The site on the ribonuclease P protein component from Buchnera aphidicola posed a mixed chemical problem. Aromatic and aliphatic side chains from its helices and strands lay among lysines and an aspartate, so a binder had to cover greasy surface while accommodating charges of both signs. Everything said here about structures and binding comes from computational prediction rather than measurement.

Target sequence: MIFENSNSLVKNTFSLQKKKKIINLVEFDYVFQQPKIVKNLYFTLFSRKNFLNYSRLGILVNKKNIKYAYCRNYIKRIIKEKFRIYQHQLLFLDFIIVVKKIIVFKKKKFIKNLEELWFFSYNFLLD

Starting design, a 69-residue minibinder: DKEELEEELDELIDEFMDLIDIFVEVYEEKEEAGGSSGSARLAREIQKVYREMRKVFQRIVEVYEKLNQ

Predicted structure:
Amino acid sequence: MIFENSNSLVKNTFSLQKKKKIINLVEFDYVFQQPKIVKNLYFTLFSRKNFLNYSRLGILVNKKNIKYAYCRNYIKRIIKEKFRIYQHQLLFLDFIIVVKKIIVFKKKKFIKNLEELWFFSYNFLLD
Amino acid sequence: DKEELEEELDELIDEFMDLIDIFVEVYEEKEEAGGSSGSARLAREIQKVYREMRKVFQRIVEVYEKLNQ
């Protein structure tokens, strides 16, 4: 019984709460009415400042750009994991991430390009 | 029925991302145009693309919800 709190803490540390996902038309409309658009090798990012005490995330990846479902699912998991890790630095932002065509997938390069988006977003908040 | 919904979702996401490419292209062109007369035309084009994006997105949400019941 001594470790009950430890198990609860581990379970909750990296979960992405449902309210932090963009899942309806109203949340979609909010971003696309006045987006900040940033592009790099792997992504197009749409972002907009919100007035919440948390950030929201939408991920778009299609079959034309990423042929295999297991690759699309893997990519979504990486993006969600990094968002969970950095979510407290990305407060007050809604994001829609669109995944571009990737000819050769290299995890380190993919993560670097994703982290560039978070760095840009963080500087956008400081302005 | 599940397989049909998954195929529809794939097609909808493809269509949606094609519309996004058009949206970005027109949006960036409008920003380059500044306040010129072409800017008003581009603003109308952005609204047309945006309306189509909303229709497709709403269908995506509907199909997604059915798949995750």

The binder met the site with two helices. Each variant was built on the best design so far, called the reference, and compared with it. All substitutions were in the binder.

## Variant 1: positions 54 and 57

Introduced into the starting design, Arg54Lys and Phe57Met produced no net change in predicted binding. On helix 2, Arg54 had formed a salt bridge with target Asp29, which lysine only grazed. Methionine kept phenylalanine's contacts with target Leu25 and Phe28, suggesting that a flexible hydrophobic chain could replace the ring. Neither substitution was kept.

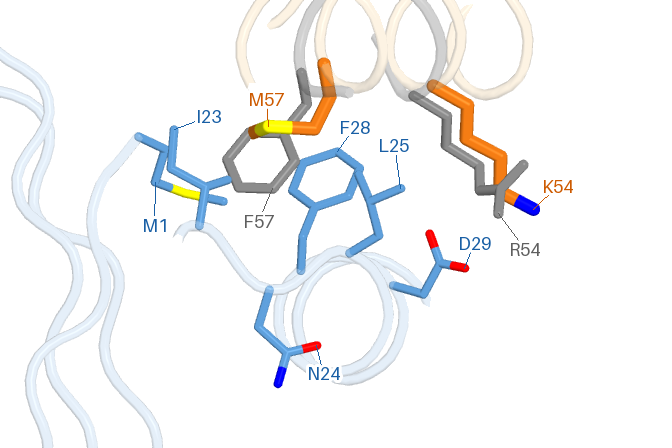
Phe57Met and Arg54Lys near target Leu25, Phe28 and Asp29, with old side chains gray, new ones orange and target residues blue. Dashes in these pictures mark polar contacts in a single prediction; a bond that most other predictions lack is treated as absent in the text.

## Variant 2: positions 13, 50, 53 and 54

Modeling suggested that, with Ile13Leu, Tyr50Phe, Met53Asp and Arg54Glu, the binder lost much of its affinity. No reliable pose emerged. The set removed the hydroxyl and positive charge that had engaged target Asp29, and put carboxylates where they would face that aspartate and target Phe28 and Phe32. Repulsion and buried charge were plausible causes, and the reference stood.

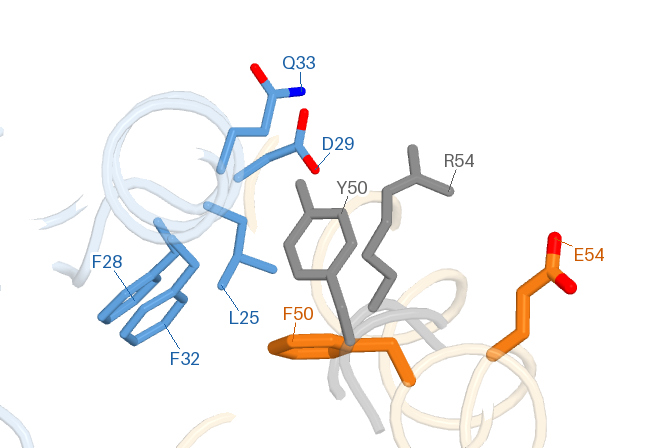
Tyr50Phe and Arg54Glu with target Phe28, Asp29 and Phe32.

## Variant 3: positions 14, 20, 54 and 57

According to the prediction, Asp14Ser, Ile20Val, Arg54Gln and Phe57Leu made the binder far worse at holding the target. The pose moved. Serine lost the hydrogen bond to target Asn62, valine met target Phe32 instead of Phe46 and Val98, and leucine no longer reached target Phe28. Glutamine offered target Asp29 a hydrogen bond in place of a salt bridge. No single cause could be separated, and the set was dropped.

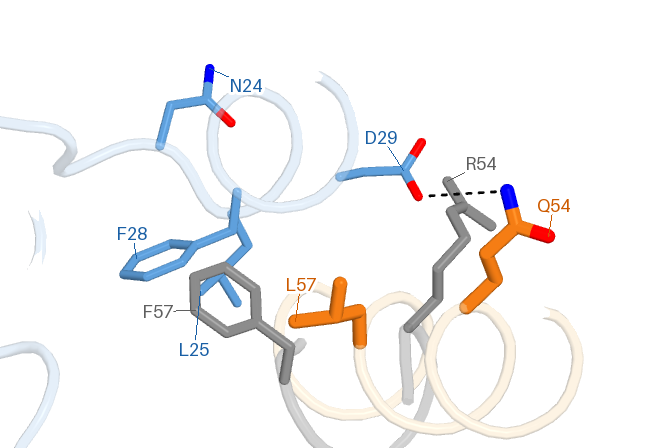
Phe57Leu and Arg54Gln with target Leu25, Phe28 and Asp29.

## Variant 4: positions 17 and 57

Compared with the reference, Met17Phe with Phe57Tyr was predicted to bind better. On helix 1, Phe17 retained methionine's contacts with target Leu60, Val61 and Asn62 and also reached Val98, as might suit a broad ring on a hydrophobic patch. Tyr57 stayed against target Leu25 and Phe28 and added a hydrogen bond to the backbone of target Ile23. Either could have helped, and both entered the reference.

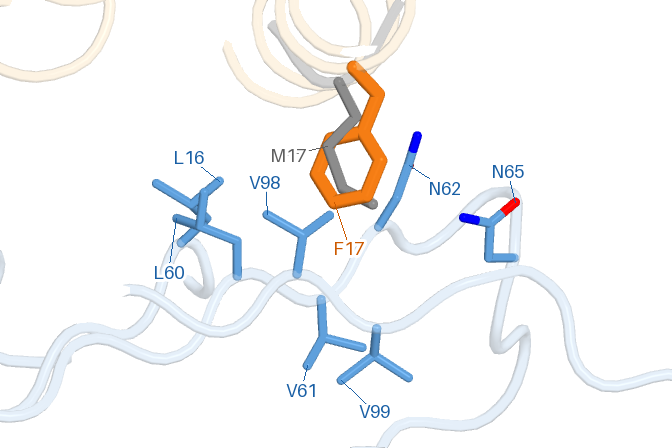
Met17Phe with target Leu60, Val61, Asn62 and Val98.

## Variant 5: positions 14 and 17

For predicted binding, Asp14Ser and Phe17Tyr were together neutral. Tyrosine preserved the ring's packing and hydrogen-bonded to the target backbone at Leu60 and Val99, while serine gave up the hydrogen bond to target Asn62. The effects may have cancelled, or both may have been small. The reference was unchanged.

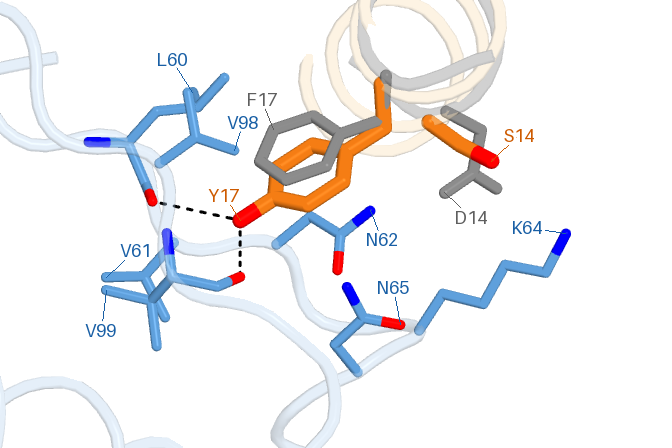
Phe17Tyr and Asp14Ser with target Leu60, Asn62, Lys64 and Val99.

## Variant 6: positions 6, 23 and 57

The computed effect of Glu6Trp, Phe23Asn and Tyr57Val on binding was strongly detrimental. The complex could not be modeled with confidence. Glu6 had made no stable contact, but Phe23 had rested on target Phe32, Pro35 and Phe46, and Tyr57 on target Leu25 and Phe28. A small amide and a short branched chain probably covered these surfaces poorly. The variant was discarded.

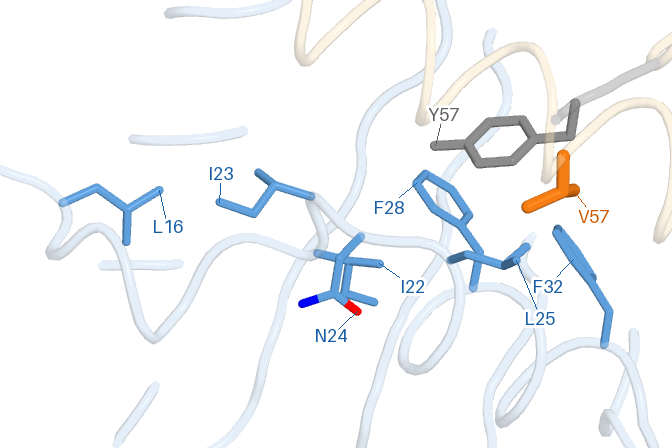
Tyr57Val with target Ile23, Leu25 and Phe28.

## Variant 7: positions 9, 27, 57 and 65

Introduced into the reference, Leu9Phe, Tyr27His, Tyr57Met and Glu65Asp produced a predicted gain in binding. In a shifted pose, Phe9 reached target Phe3 and Asn7, where leucine had found no steady partner. Met57 lay against target Leu25, Asp29 and Phe32, giving up tyrosine's backbone hydrogen bond. His27 kept target Ile37 but lost Pro35, and position 65 remained out of contact. The new packing may have outweighed the lost hydrogen bonds, though no substitution could be credited alone. All four were carried forward.

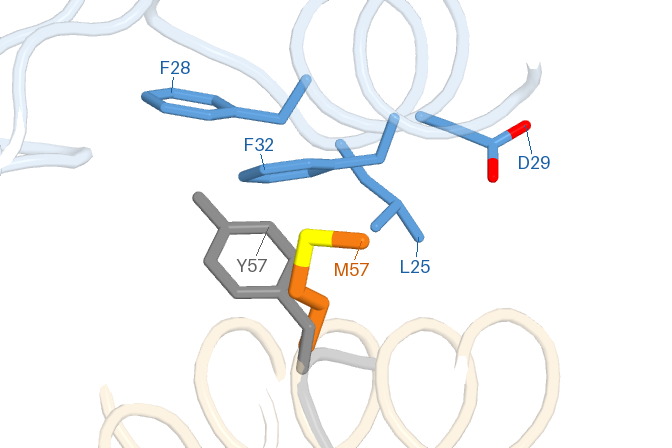
Tyr57Met with target Leu25, Asp29 and Phe32, the old binder laid onto the new pose.

## Variant 8: positions 9, 23 and 24

Upon Phe9Gln, Phe23Ile and Val24Ala, the modeled binder lost a great deal of affinity. Glutamine made no lasting contact, isoleucine kept target Phe46 but lost Phe32 and Pro35, and alanine only brushed target Lys39 and Phe46, where valine had packed. The pose changed, and binder Tyr50 lost its hydrogen bond to target Asp29. Reduced hydrophobic bulk along helix 1 was a likely cause, and nothing was kept.

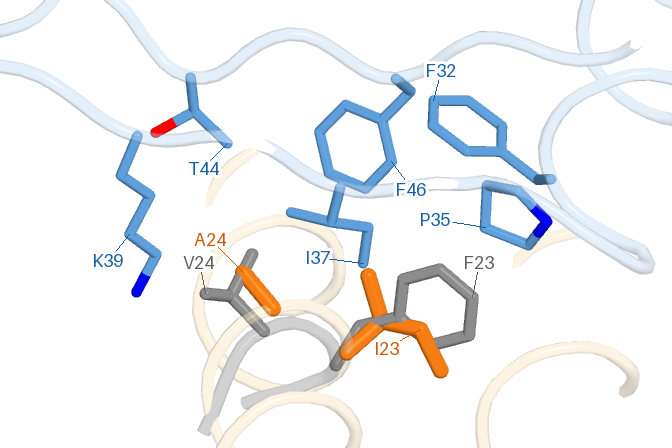
Val24Ala and Phe23Ile with target Phe32, Pro35, Lys39 and Phe46.

## Variant 9: positions 17 and 47

Phe17Leu and Gln47Thr were predicted to leave the binder much worse at holding the target. Leucine touched target Leu60 and Asn62 but not Val61. Gln47 had only skimmed target Gln33, so the lost ring seemed the likelier cause, although the modest contact changes did not fully explain so large a drop. The reference stood.

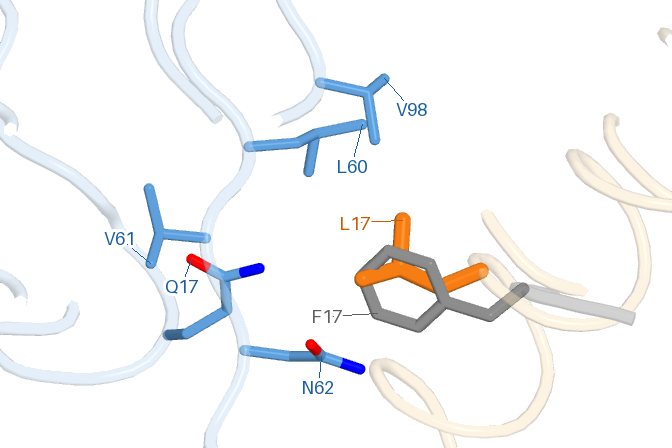
Phe17Leu with target Leu60, Val61 and Asn62.

## Variant 10: positions 47, 57 and 58

Against the reference, Gln47Asn, Met57Ile and Gln58Val came out worse in predicted binding. The pose shifted, and isoleucine met target Leu25 and Phe28 instead of Leu25, Asp29 and Phe32. Position 58 still touched target Leu25, while Asn47 had no steady partner. Branched chains at 57 and 58 may have fitted less well, and valine is also a weak helix former. The set was not retained.

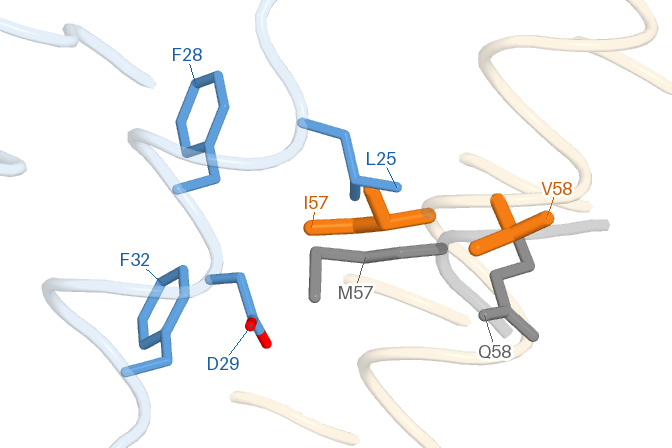
Met57Ile and Gln58Val with target Leu25, Phe28 and Phe32.

## Variant 11: positions 17 and 58

For modeled binding, Phe17Asn and Gln58Tyr were severely detrimental. The binder moved, and asparagine retained only target Asn62, leaving Leu60 and Val61. Tyr58 contacted target Leu25 as glutamine had. This again suggested that position 17 needed a large, mostly nonpolar side chain. The reference was unchanged.

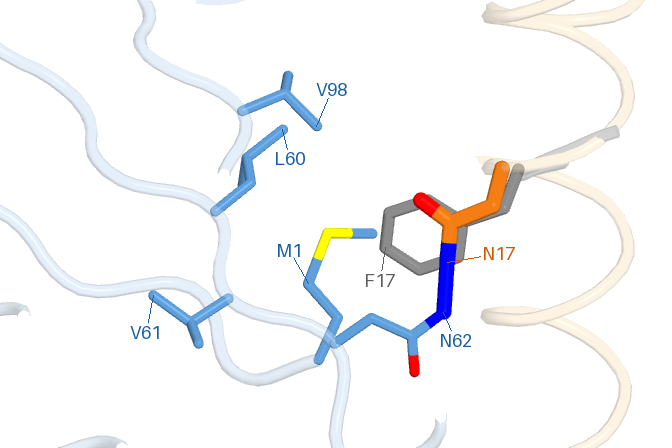
Phe17Asn with target Leu60, Val61 and Asn62.

## Variant 12: positions 2, 55 and 64

The predicted effect of Lys2Arg, Lys55Arg and Tyr64Ser on binding was favorable. Neither position 2 nor 55 held a stable contact before or after. Tyr64 had leaned on target Val10, whereas serine just grazed target Lys21, and binder Val61 took over from Gln58 against target Leu25. Removing the ring may have let helix 2 settle, but the contacts offered no clear explanation. All three joined the reference.

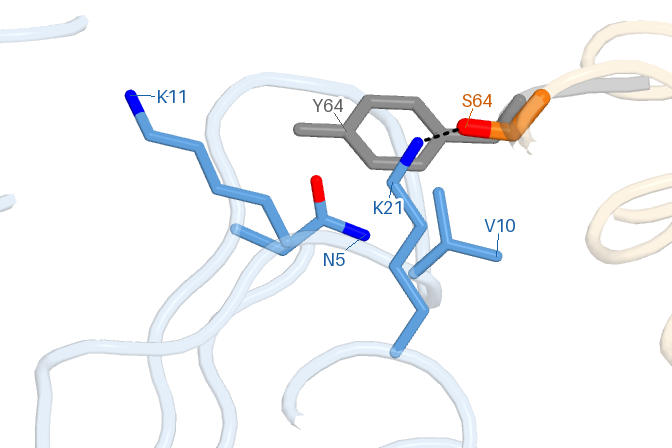
Tyr64Ser with target Val10 and Lys21.

## Variant 13: positions 14, 26 and 28

Adding Asp14Asn, Val26Leu and Glu28Asp produced no appreciable change in computed binding. Asparagine still touched target Lys64 but could not form aspartate's salt bridge, while binder Asp10 gained one with target Lys63. Asp28 preserved the bridge to target Lys39, and position 26 stayed off the interface. The charge at 14 appeared dispensable, but the variant was not adopted.

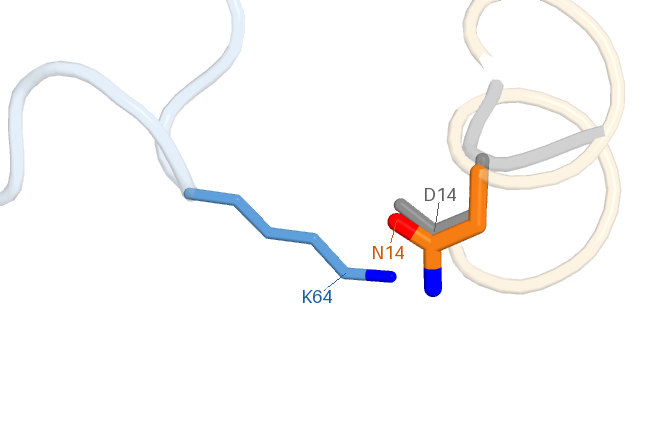
Asp14Asn with target Lys64.

## Variant 14: positions 14 and 24

Modeling indicated that, with Asp14Glu and Val24Phe, the binder's affinity fell steeply. Glutamate maintained the salt bridge with target Lys64. Phe24 lay on target Ile37, Lys39 and Thr44, losing valine's contact with Phe46, and the bridge from binder Glu28 to target Lys39 disappeared. The ring was probably too bulky for this spot. The reference stood.

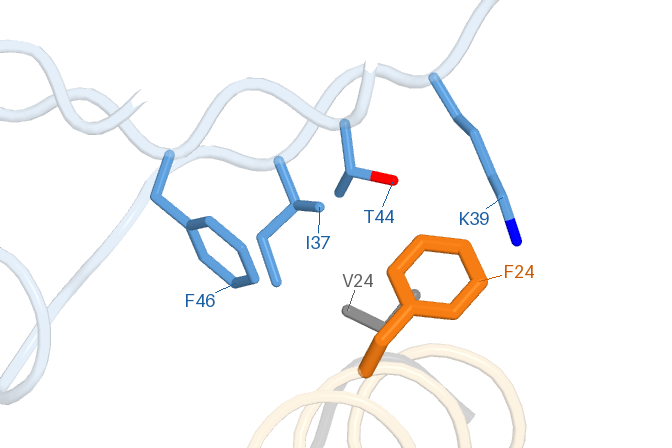
Val24Phe with target Ile37, Lys39, Thr44 and Phe46.

## Variant 15: positions 16, 20, 28 and 50

According to the prediction, Phe16Leu, Ile20Ala, Glu28Ser and Tyr50Leu greatly weakened the binder's hold. Leu16 traded target Phe32 for Phe28 and Leu60, and alanine lost most of isoleucine's packing on target Phe32 and Phe46. Serine abandoned the salt bridge with target Lys39, and Leu50 could not hydrogen-bond to target Asp29. Any of these could have contributed, and none was kept.

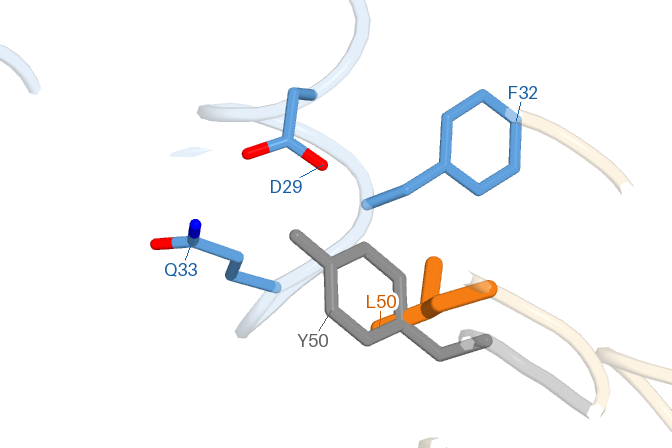
Tyr50Leu with target Asp29, Phe32 and Gln33.

## Variant 16: positions 23, 50 and 68

Relative to the reference, Phe23Met, Tyr50Glu and Asn68Glu were expected to bind worse. In an altered pose, methionine only skimmed the target Phe32 and Phe46 rings on which phenylalanine had packed. Glu50 set a negative charge beside target Asp29, replacing a hydrogen bond with probable repulsion. Glu68 touched target Lys19, evidently without compensating. The set was dropped.

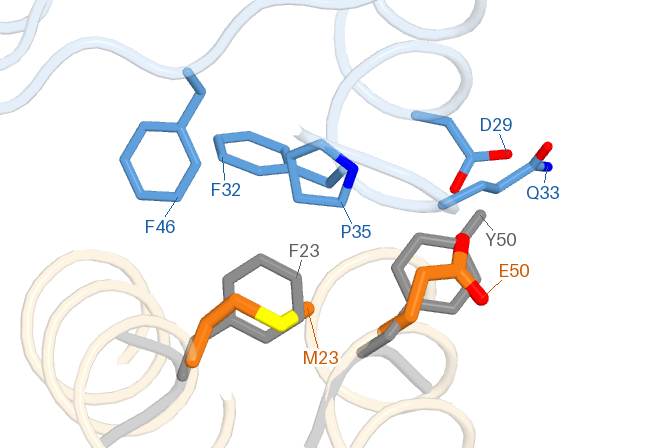
Tyr50Glu and Phe23Met with target Asp29, Phe32, Pro35 and Phe46.

## The final design

The best design was variant 12, which had a confidently modeled interface and was predicted to bind far better than the start. It carried Lys2Arg, Leu9Phe, Met17Phe, Tyr27His, Lys55Arg, Phe57Met, Tyr64Ser and Glu65Asp.

Final sequence: DREELEEEFDELIDEFFDLIDIFVEVHEEKEEAGGSSGSARLAREIQKVYREMRRVMQRIVEVSDKLNQ

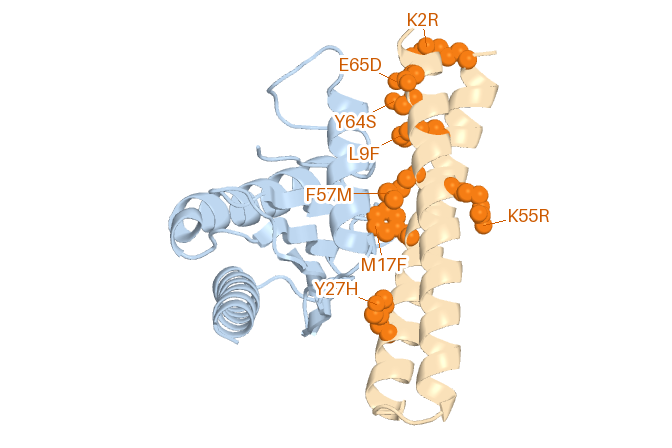
The whole final complex, with the target pale blue, the binder pale orange and side chains that differ from the start as orange spheres.

## What the target wanted

Because substitutions came in groups, these preferences were inferences. On helix 1, the predictions favored an aromatic ring at 17 against target Leu60, Val61 and Asn62. They also favored keeping Phe16, Ile20 and Phe23 around target Phe32 and Phe46, with a medium-sized valine at 24. Acidic residues at 14 and 28 paired with target Lys64 and Lys39, though the charge at 14 seemed optional.

On helix 2, the predictions favored Tyr50 as a hydrogen-bond donor to target Asp29, with Arg54 nearby and Met53 on target Phe32. Position 57, beside target Leu25, accepted methionine or an aromatic ring, whereas leucine, isoleucine and valine there appeared only in variants predicted to bind worse.

The changes to avoid, by these predictions, were leucine or asparagine at 17, loss of bulk at 20 or 23, a much smaller or larger residue at 24, and negative charge at 50, 53 or 54, close to target Asp29 and Phe32.